Q: How does a binder grip a site made largely of loops, where charged arginines lie among greasy methionines and glycines that offer only backbone? That is the problem posed by this acylphosphatase from Thermotogae.

The target sequence: MKASYKVLISGRVQGVGFRNFAYRRARKLGVCGYVRNLSDGRVEIVVSGNKSAVDSFLEDVKRGPMMARVADVEIDPVDVPDISGFIIE

The starting binder, a nanobody: QVQLQESGGGLVQAGGSLRLSCAASGSDFIFAHMDWDRQAPGKQRELVATISSDGTTFYADSVKGRFTISRDNAKNTVYLQMNSLKPEDTAVYYCNAVEAYSEYDYTEYWGQGTQVTVSS

Structure prediction before any mutation:
Amino acid sequence: MKASYKVLISGRVQGVGFRNFAYRRARKLGVCGYVRNLSDGRVEIVVSGNKSAVDSFLEDVKRGPMMARVADVEIDPVDVPDISGFIIE
Amino acid sequence: QVQLQESGGGLVQAGGSLRLSCAASGSDFIFAHMDWDRQAPGKQRELVATISSDGTTFYADSVKGRFTISRDNAKNTVYLQMNSLKPEDTAVYYCNAVEAYSEYDYTEYWGQGTQVTVSS
């Protein structure tokens, strides 16, 4: 079963290695998509892949890297084309 | 060794303003983040505001539009300007700073806290 989500992460989340953390976790779990910093201080992730792998990825980003302080996570289903790989934008 | 010292807390009437300061000593390093947290009696500590070394900020929804975080890198000091204070802002306010040496080598420092009490 495939799952795709857009994720918006708020808190102390930029400048703490969050994008690299998401990239490494995505590669380990075999999920696709992208991560980027938004000008309003949030981190945006689009993630797609096997539902079990995507669910594990989401648990990792809710926790974040060690120096992150995740205050809020918005998760919305999205309909995205097939994406190859996971990139930092 | 790094030490953080908050100041500027006190008793203030609702609708009033207060400015907190937190000075860091013992480091020449520009911290990756400097934050303000607060903890009300019987509640969990919560992030109020953060500011990165490049000036990017985040605010909790409960304080947006009322509080402003700022920093002075030359003085290793972070400030919290608190306007339109409400009784629910009553808490001990803590300063936090993150020193990052590499992707995997972070140190986090906490101050002792300063009491802010907002009376109706």

A: It has to match charge, hydrogen bonding and shape over short distances. All structures here are computed, and each effect comes from comparing predicted interfaces, not from measurement. Numbering runs sequentially along each chain, without an antibody scheme. Every round mutates the binder and is judged against the incumbent, the best design so far.

Q: Imagine the starting binder with p.Phe58Arg/p.Asn96Gly. How would its affinity compare?

A: Far lower, by prediction. Originally, Phe58 in CDR2 rests against the target's Ser10, Gly11 and Ala71, while Asn96 in CDR3 hydrogen-bonds to its Arg12. The variant has no reliable pose, and either loss could be responsible.

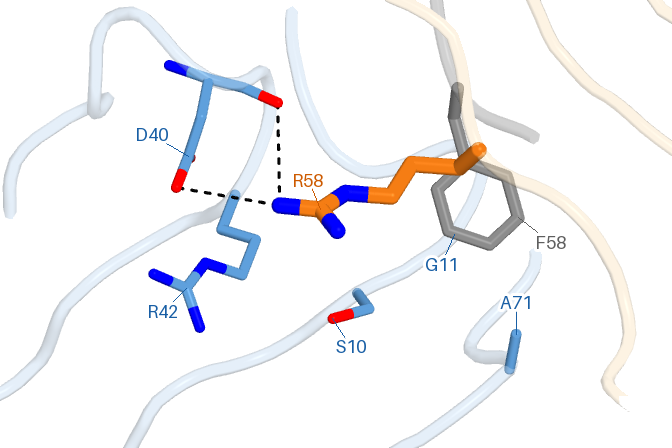
The site of p.Phe58Arg with target Ser10, Gly11 and Ala71, showing the old side chain in gray, the new in orange and target residues in blue. Only one of the repeated predictions is pictured each time, with dashes for its possible hydrogen bonds; the discussion ignores those that don't recur across predictions.

Q: Is p.Asp35Glu/p.Thr56Ile likely to be harmful?

A: Yes, the predicted harm is large. Asp35 in CDR1 forms a salt bridge with the target's Arg12, whereas Thr56 in CDR2 only grazes Gln14 and Gly41. Glutamate's extra carbon might misplace the charge, but the variant's placement is uncertain and the two mutations cannot be separated.

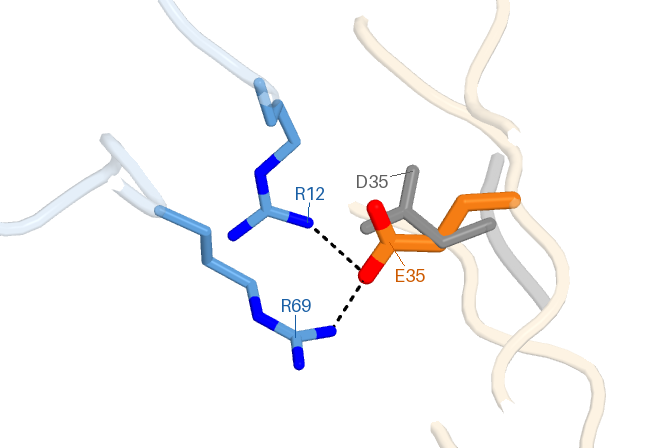
Binder mutation p.Asp35Glu beside target Arg12 and Arg69.

Q: Tell me plainly whether p.Phe58Val helps or harms.

A: It harms predicted binding, and no dependable pose emerges. Valine is still hydrophobic, but probably too short to cover the target's Ser10, Gly11 and Ala71 as a flat ring does.

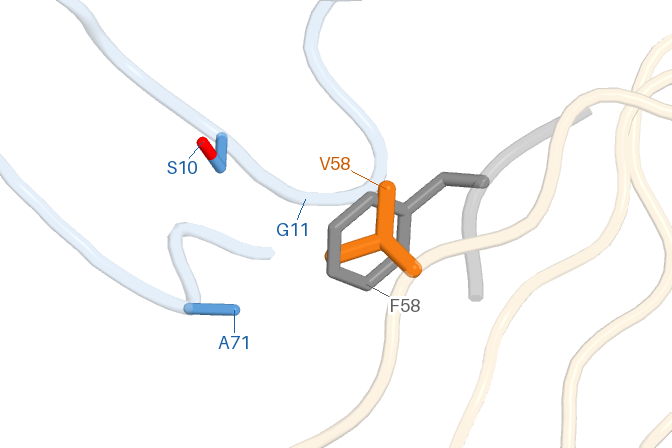
Binder mutation p.Phe58Val with target Ser10, Gly11 and Ala71.

Q: Suppose the only difference is p.Tyr106Phe. What happens to affinity?

A: It is predicted to rise, so this becomes the incumbent. Tyr106 in CDR3 lies against the target's Met67, and phenylalanine reaches Met66 as well. Dropping the hydroxyl plausibly suits these nonpolar neighbours. The binder's His33 also shifts its hydrogen bond from the backbone of target Gln14 to that of Gly15, and gains contact with Val16.

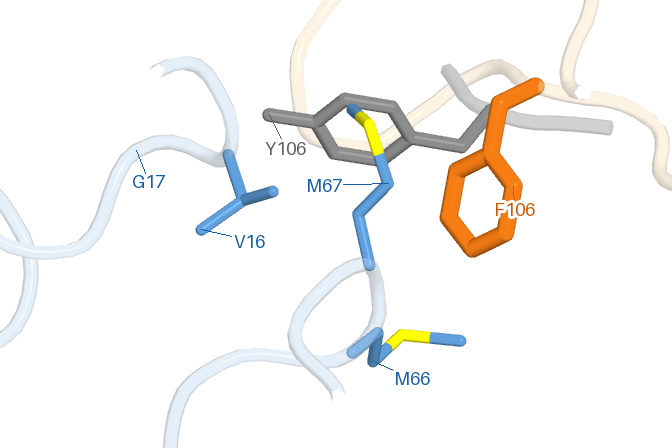
Binder mutation p.Tyr106Phe with target Met66 and Met67.

Q: Would p.Thr56Val/p.Glu103Tyr be likely to hurt?

A: No, a large benefit is predicted, and both mutations join Phe106 in the incumbent. Glu103 in CDR3 lies against only the target's Gly17 at this stage, while tyrosine spreads across Gly15, Val16, Gly17 and Met67. Val56 skims Gln14 and Gly41 just as threonine does. The wider coverage suggests that tyrosine contributes more, though the pair does not establish it.

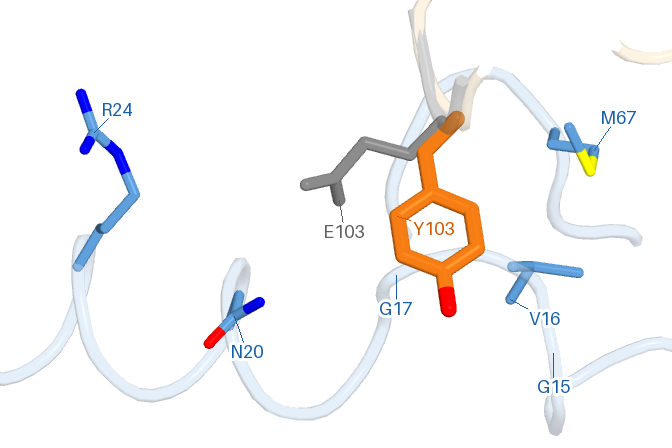
Binder mutation p.Glu103Tyr with target Gly15, Val16, Gly17 and Met67.

Q: Does p.Tyr103Phe/p.Phe106Arg help or harm?

A: It harms greatly in the prediction, leaving no trustworthy pose. Position 103 loses a hydroxyl, and position 106 brings a charge to where a ring meets the target's Met66 and Met67. The second looks more disruptive, but neither is isolated.

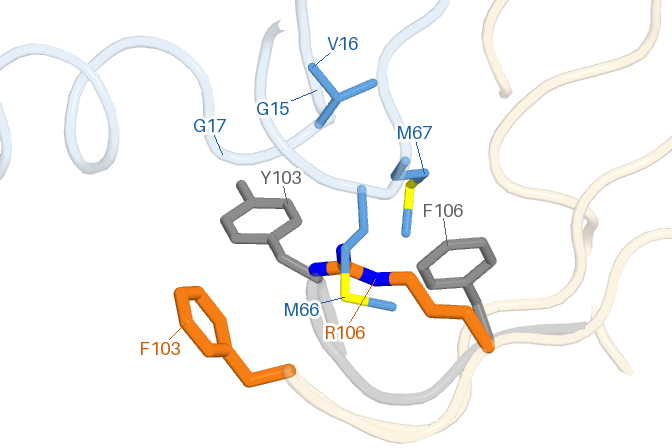
Mutations p.Tyr103Phe/p.Phe106Arg laid onto the earlier pose, with target Gly15, Val16, Gly17, Met66 and Met67.

Q: Picture the incumbent with p.Asn96Trp/p.Val98Ile. How does it compare?

A: Its expected affinity is far lower. The binder's Asn96 hydrogen-bonds to target Arg12, and Val98, also in CDR3, touches Met67. Both replacements are bigger, so crowding is conceivable, but the modelled complex is too uncertain to show it.

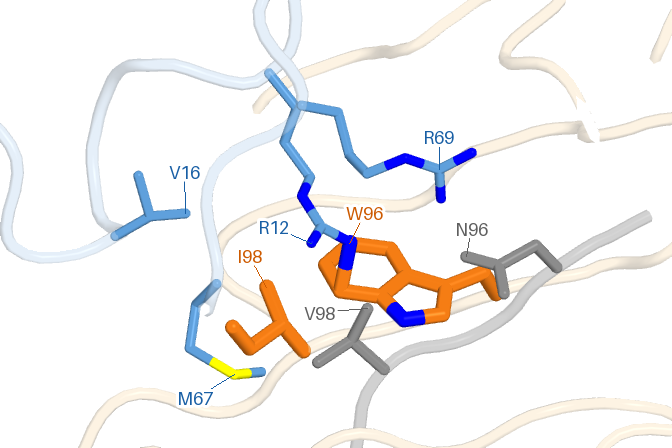
Binder mutations p.Asn96Trp/p.Val98Ile with target Arg12, Val16, Met67 and Arg69.

Q: Is harm likely from p.Thr57Ile/p.Phe106Arg?

A: Yes, severe harm is predicted, without a settled pose. Thr57 in CDR2 only brushes the target's Asp40 and Gly41, whereas Phe106 sits against both methionines. Arg106 has now appeared in two much weaker predicted binders, which casts suspicion on it without clearing its partners.

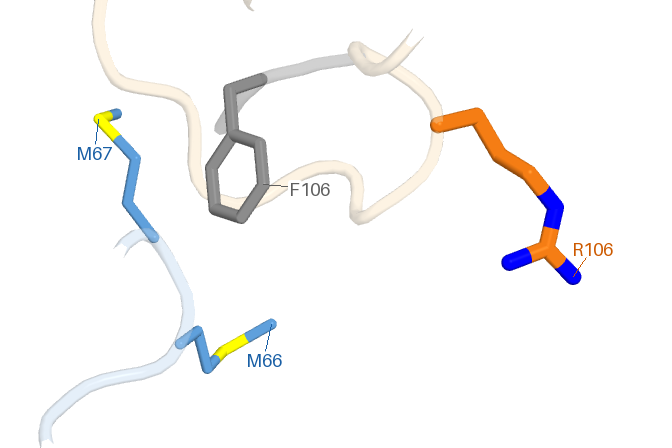
Mutation p.Phe106Arg laid onto the earlier pose, with target Met66 and Met67.

Q: Plainly, does p.Phe106Ile help or harm?

A: It harms predicted binding badly, and the binder finds no convincing placement. Greasiness alone seems insufficient beside the target's Met66 and Met67. Methionine often packs well on aromatic faces, which branched isoleucine cannot supply.

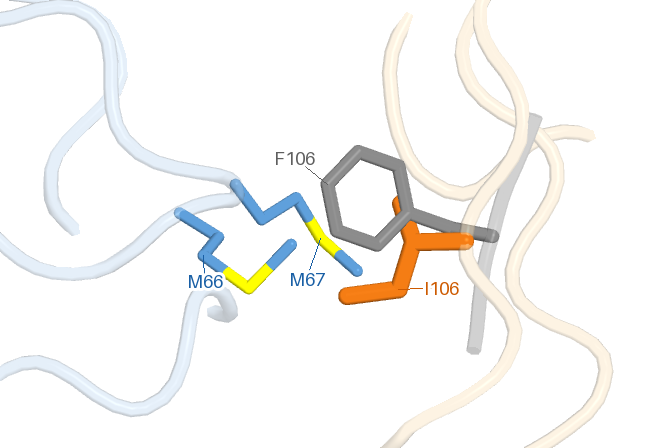
Mutation p.Phe106Ile laid onto the earlier pose, with target Met66 and Met67.

Q: Imagine a version differing only by p.Asn96His. Where does its affinity fall?

A: Far below the incumbent's, the prediction says, with no reliable pose. Histidine can hydrogen-bond, but its ring may not reproduce the geometry of asparagine's bond to target Arg12. Together with the glycine and tryptophan variants, this suggests a need for a compact polar group.

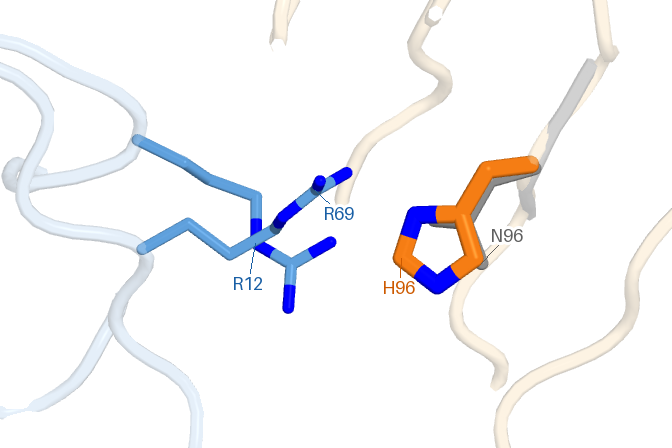
Mutation p.Asn96His laid onto the earlier pose, with target Arg12 and Arg69.

Q: Is p.Phe58Trp likely to damage binding?

A: No, it is predicted to be beneficial, and Trp58 enters the incumbent. It keeps the contacts with target Ser10, Gly11 and Ala71 and adds Gly41. The binder's His33 also regains its bond to the Gln14 backbone. Small residues leave a surface that a broad ring can cover, which would explain valine ranking below phenylalanine and tryptophan above it.

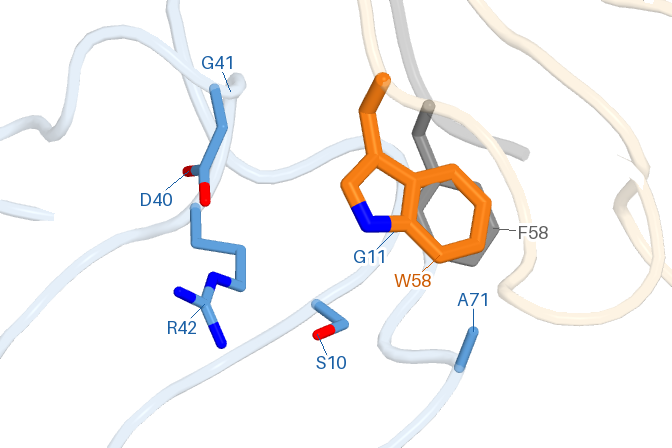
Binder mutation p.Phe58Trp with target Ser10, Gly11, Gly41 and Ala71.

Q: Does p.Ser102Thr help or harm?

A: Neither, really, by prediction, so serine stays. At this CDR3 position both side chains make only glancing contact with the target's Met67, and the added methyl apparently finds little to do.

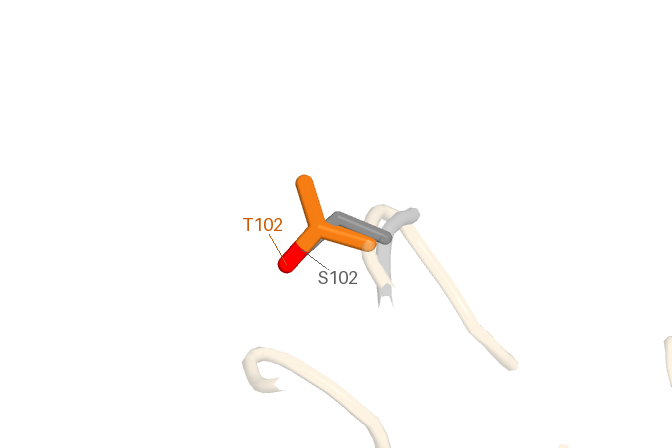
Binder mutation p.Ser102Thr, with no target residue near enough to draw.

Q: How would affinity compare with p.Ser102Lys/p.Tyr103His?

A: It is predicted to be far lower. Neither new residue keeps a steady hold on the target, so Tyr103's coverage of Gly15, Val16, Gly17 and Met67 disappears. The binder's His33 loses Gly15 and Val16 too. Added charge or a more polar ring could unsettle this patch, and the pair does not tell us which.

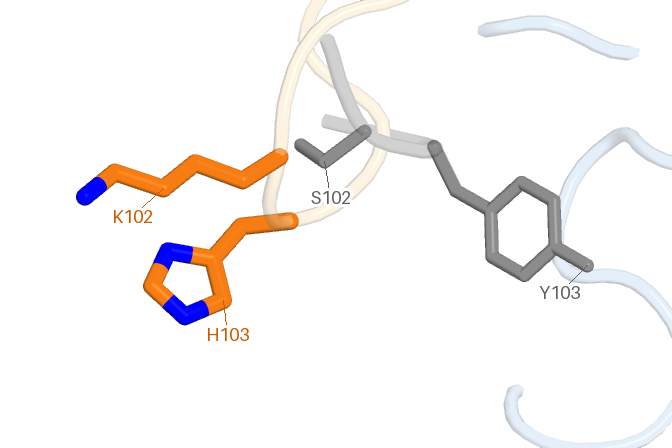
Mutations p.Ser102Lys/p.Tyr103His with the old binder laid onto the new pose and no target residue near enough to draw.

Q: Is p.Tyr103Leu likely to be harmful?

A: No, it is predicted to be about neutral, and tyrosine stays. Leucine keeps the target's Val16 and Gly17 but gives up Gly15 and Met67, while the binder's His33 loses its Gln14 bond. The contacts do not explain why this costs so little. Nonpolar bulk over Val16 and Gly17 may be enough.

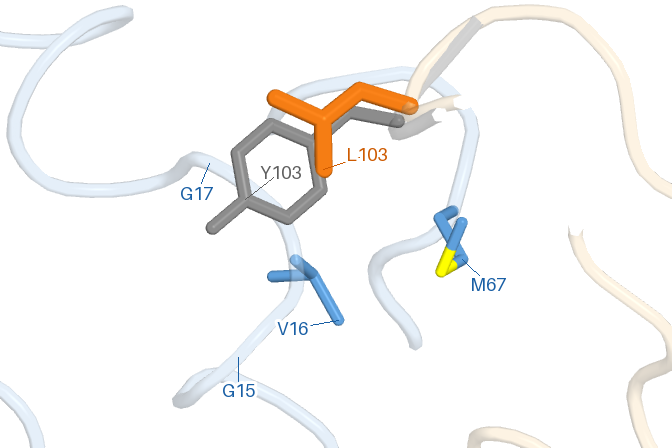
Binder mutation p.Tyr103Leu with target Gly15, Val16, Gly17 and Met67.

Q: Tell me whether p.Trp58Phe/p.Tyr103Glu helps or harms.

A: It harms predicted binding greatly. Both positions revert to their starting residues. Phe58 loses the target's Gly41. Glu103 keeps Gly17, hydrogen-bonds to Asn20 and forms a salt bridge with helical Arg24, but abandons Gly15, Val16 and Met67. The binder's His33 also packs less against Gly15. The polar gains apparently cannot repay the combined loss of packing.

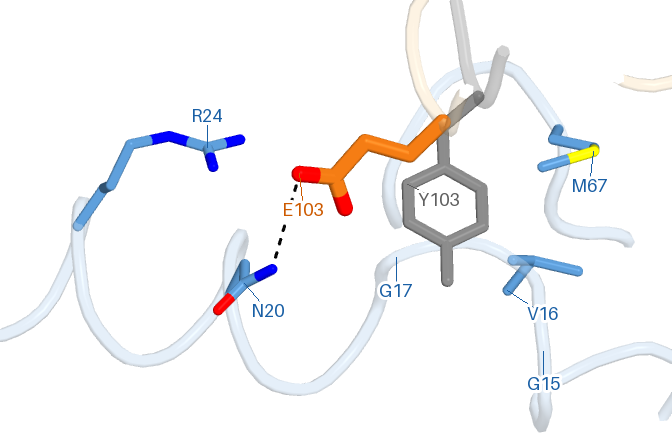
Binder mutation p.Tyr103Glu with target Gly15, Val16, Gly17, Asn20, Arg24 and Met67.

Q: Imagine the incumbent with just p.Thr50Arg. How does affinity compare?

A: Much lower in the prediction, and the pose is unresolved. Thr50 in CDR2 nestles against the target's Arg12. A long, positive side chain there would probably both crowd and repel it.

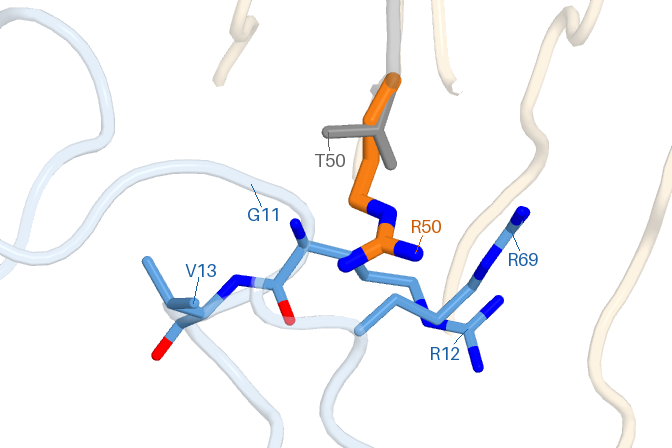
Mutation p.Thr50Arg laid onto the earlier pose, with target Gly11, Arg12 and Arg69.

Q: Is p.Asp35Asn likely to hurt?

A: Yes, a large loss is predicted, with no credible pose. In the incumbent, Asp35 forms salt bridges with both Arg12 and Arg69 of the target. Asparagine has nearly the same shape but is neutral, which points to the charge as important.

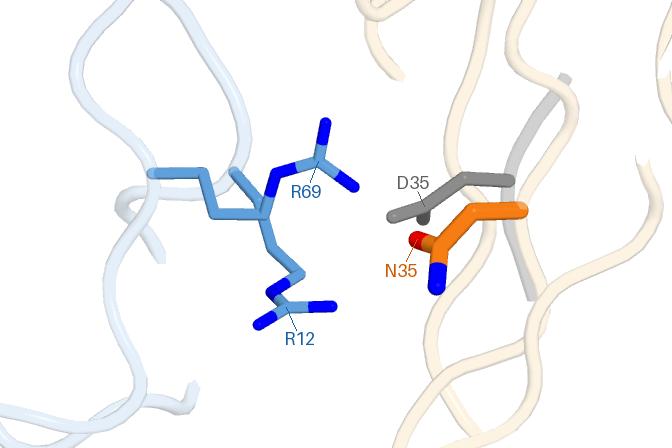
Binder mutation p.Asp35Asn with target Arg12 and Arg69.

Q: And p.Asp35Gln, does it help or harm?

A: It harms heavily, as modelled. Glutamine trades both salt bridges for a hydrogen bond to target Arg12. The binder's Leu47 also loses Arg69, and His33 loses its Gln14 bond and Gly15 packing. Counting the earlier glutamate variant, whose result is shared with a second mutation, the position seems to want a short acid.

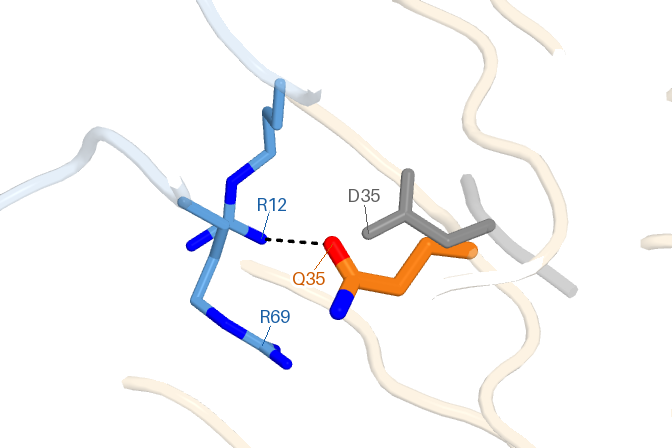
Binder mutation p.Asp35Gln with target Arg12 and Arg69.

Q: Suppose the one change is p.His33Tyr. What becomes of affinity?

A: It is predicted to drop sharply. His33 in CDR1 lies against the target's Arg12, Gly15 and Val16 and hydrogen-bonds to the backbones of Gln14 and Gly15. Tyrosine packs against Arg12, Gln14 and Val16 and keeps the Gln14 bond, but loses Gly15, while the binder's Tyr103 loses Met67. The longer side chain probably fits this loop less closely.

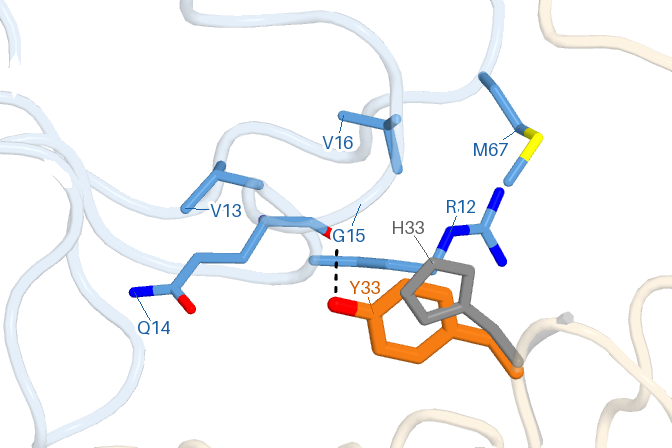
Binder mutation p.His33Tyr with target Arg12, Gln14, Gly15, Val16 and Met67.

Q: Which design comes out best overall?

A: The one carrying p.Thr56Val/p.Phe58Trp/p.Glu103Tyr/p.Tyr106Phe. It has a confidently modelled interface and far better predicted binding than the start.

Its sequence: QVQLQESGGGLVQAGGSLRLSCAASGSDFIFAHMDWDRQAPGKQRELVATISSDGVTWYADSVKGRFTISRDNAKNTVYLQMNSLKPEDTAVYYCNAVEAYSYYDFTEYWGQGTQVTVSS

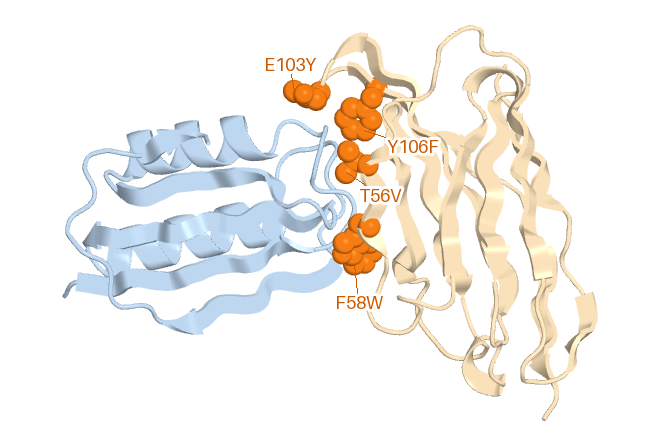
The whole final complex, with the target pale blue, the binder pale orange and side chains that differ from the start as orange spheres.

Q: What does this target want from a binder?

A: The predictions favor a closely fitted polar core around the target's Arg12 and Arg69. On the binder, that means a short acid at 35, a compact amide at 96, a small neutral residue at 50, and histidine at 33 to engage the neighbouring loop's backbone. The binder's Glu108 pairs with Arg12, its framework Asp37, Leu47 and Trp110 meet Arg69, and its Tyr104 bonds to Arg24, though none of these is varied.

Around that core, the predictions favor broad packing: tryptophan at 58 over the target's small residues, phenylalanine at 106 against its methionines, and tyrosine or leucine at 103 over its Val16 and Gly17. Positions 56 and 102 make only marginal contact. They disfavor neutralizing Asp35, enlarging the core residues, putting positive charge beside Arg12, and replacing the rings at 58 or 106 with branched aliphatic side chains. Whether any of these designs really binds remains unknown.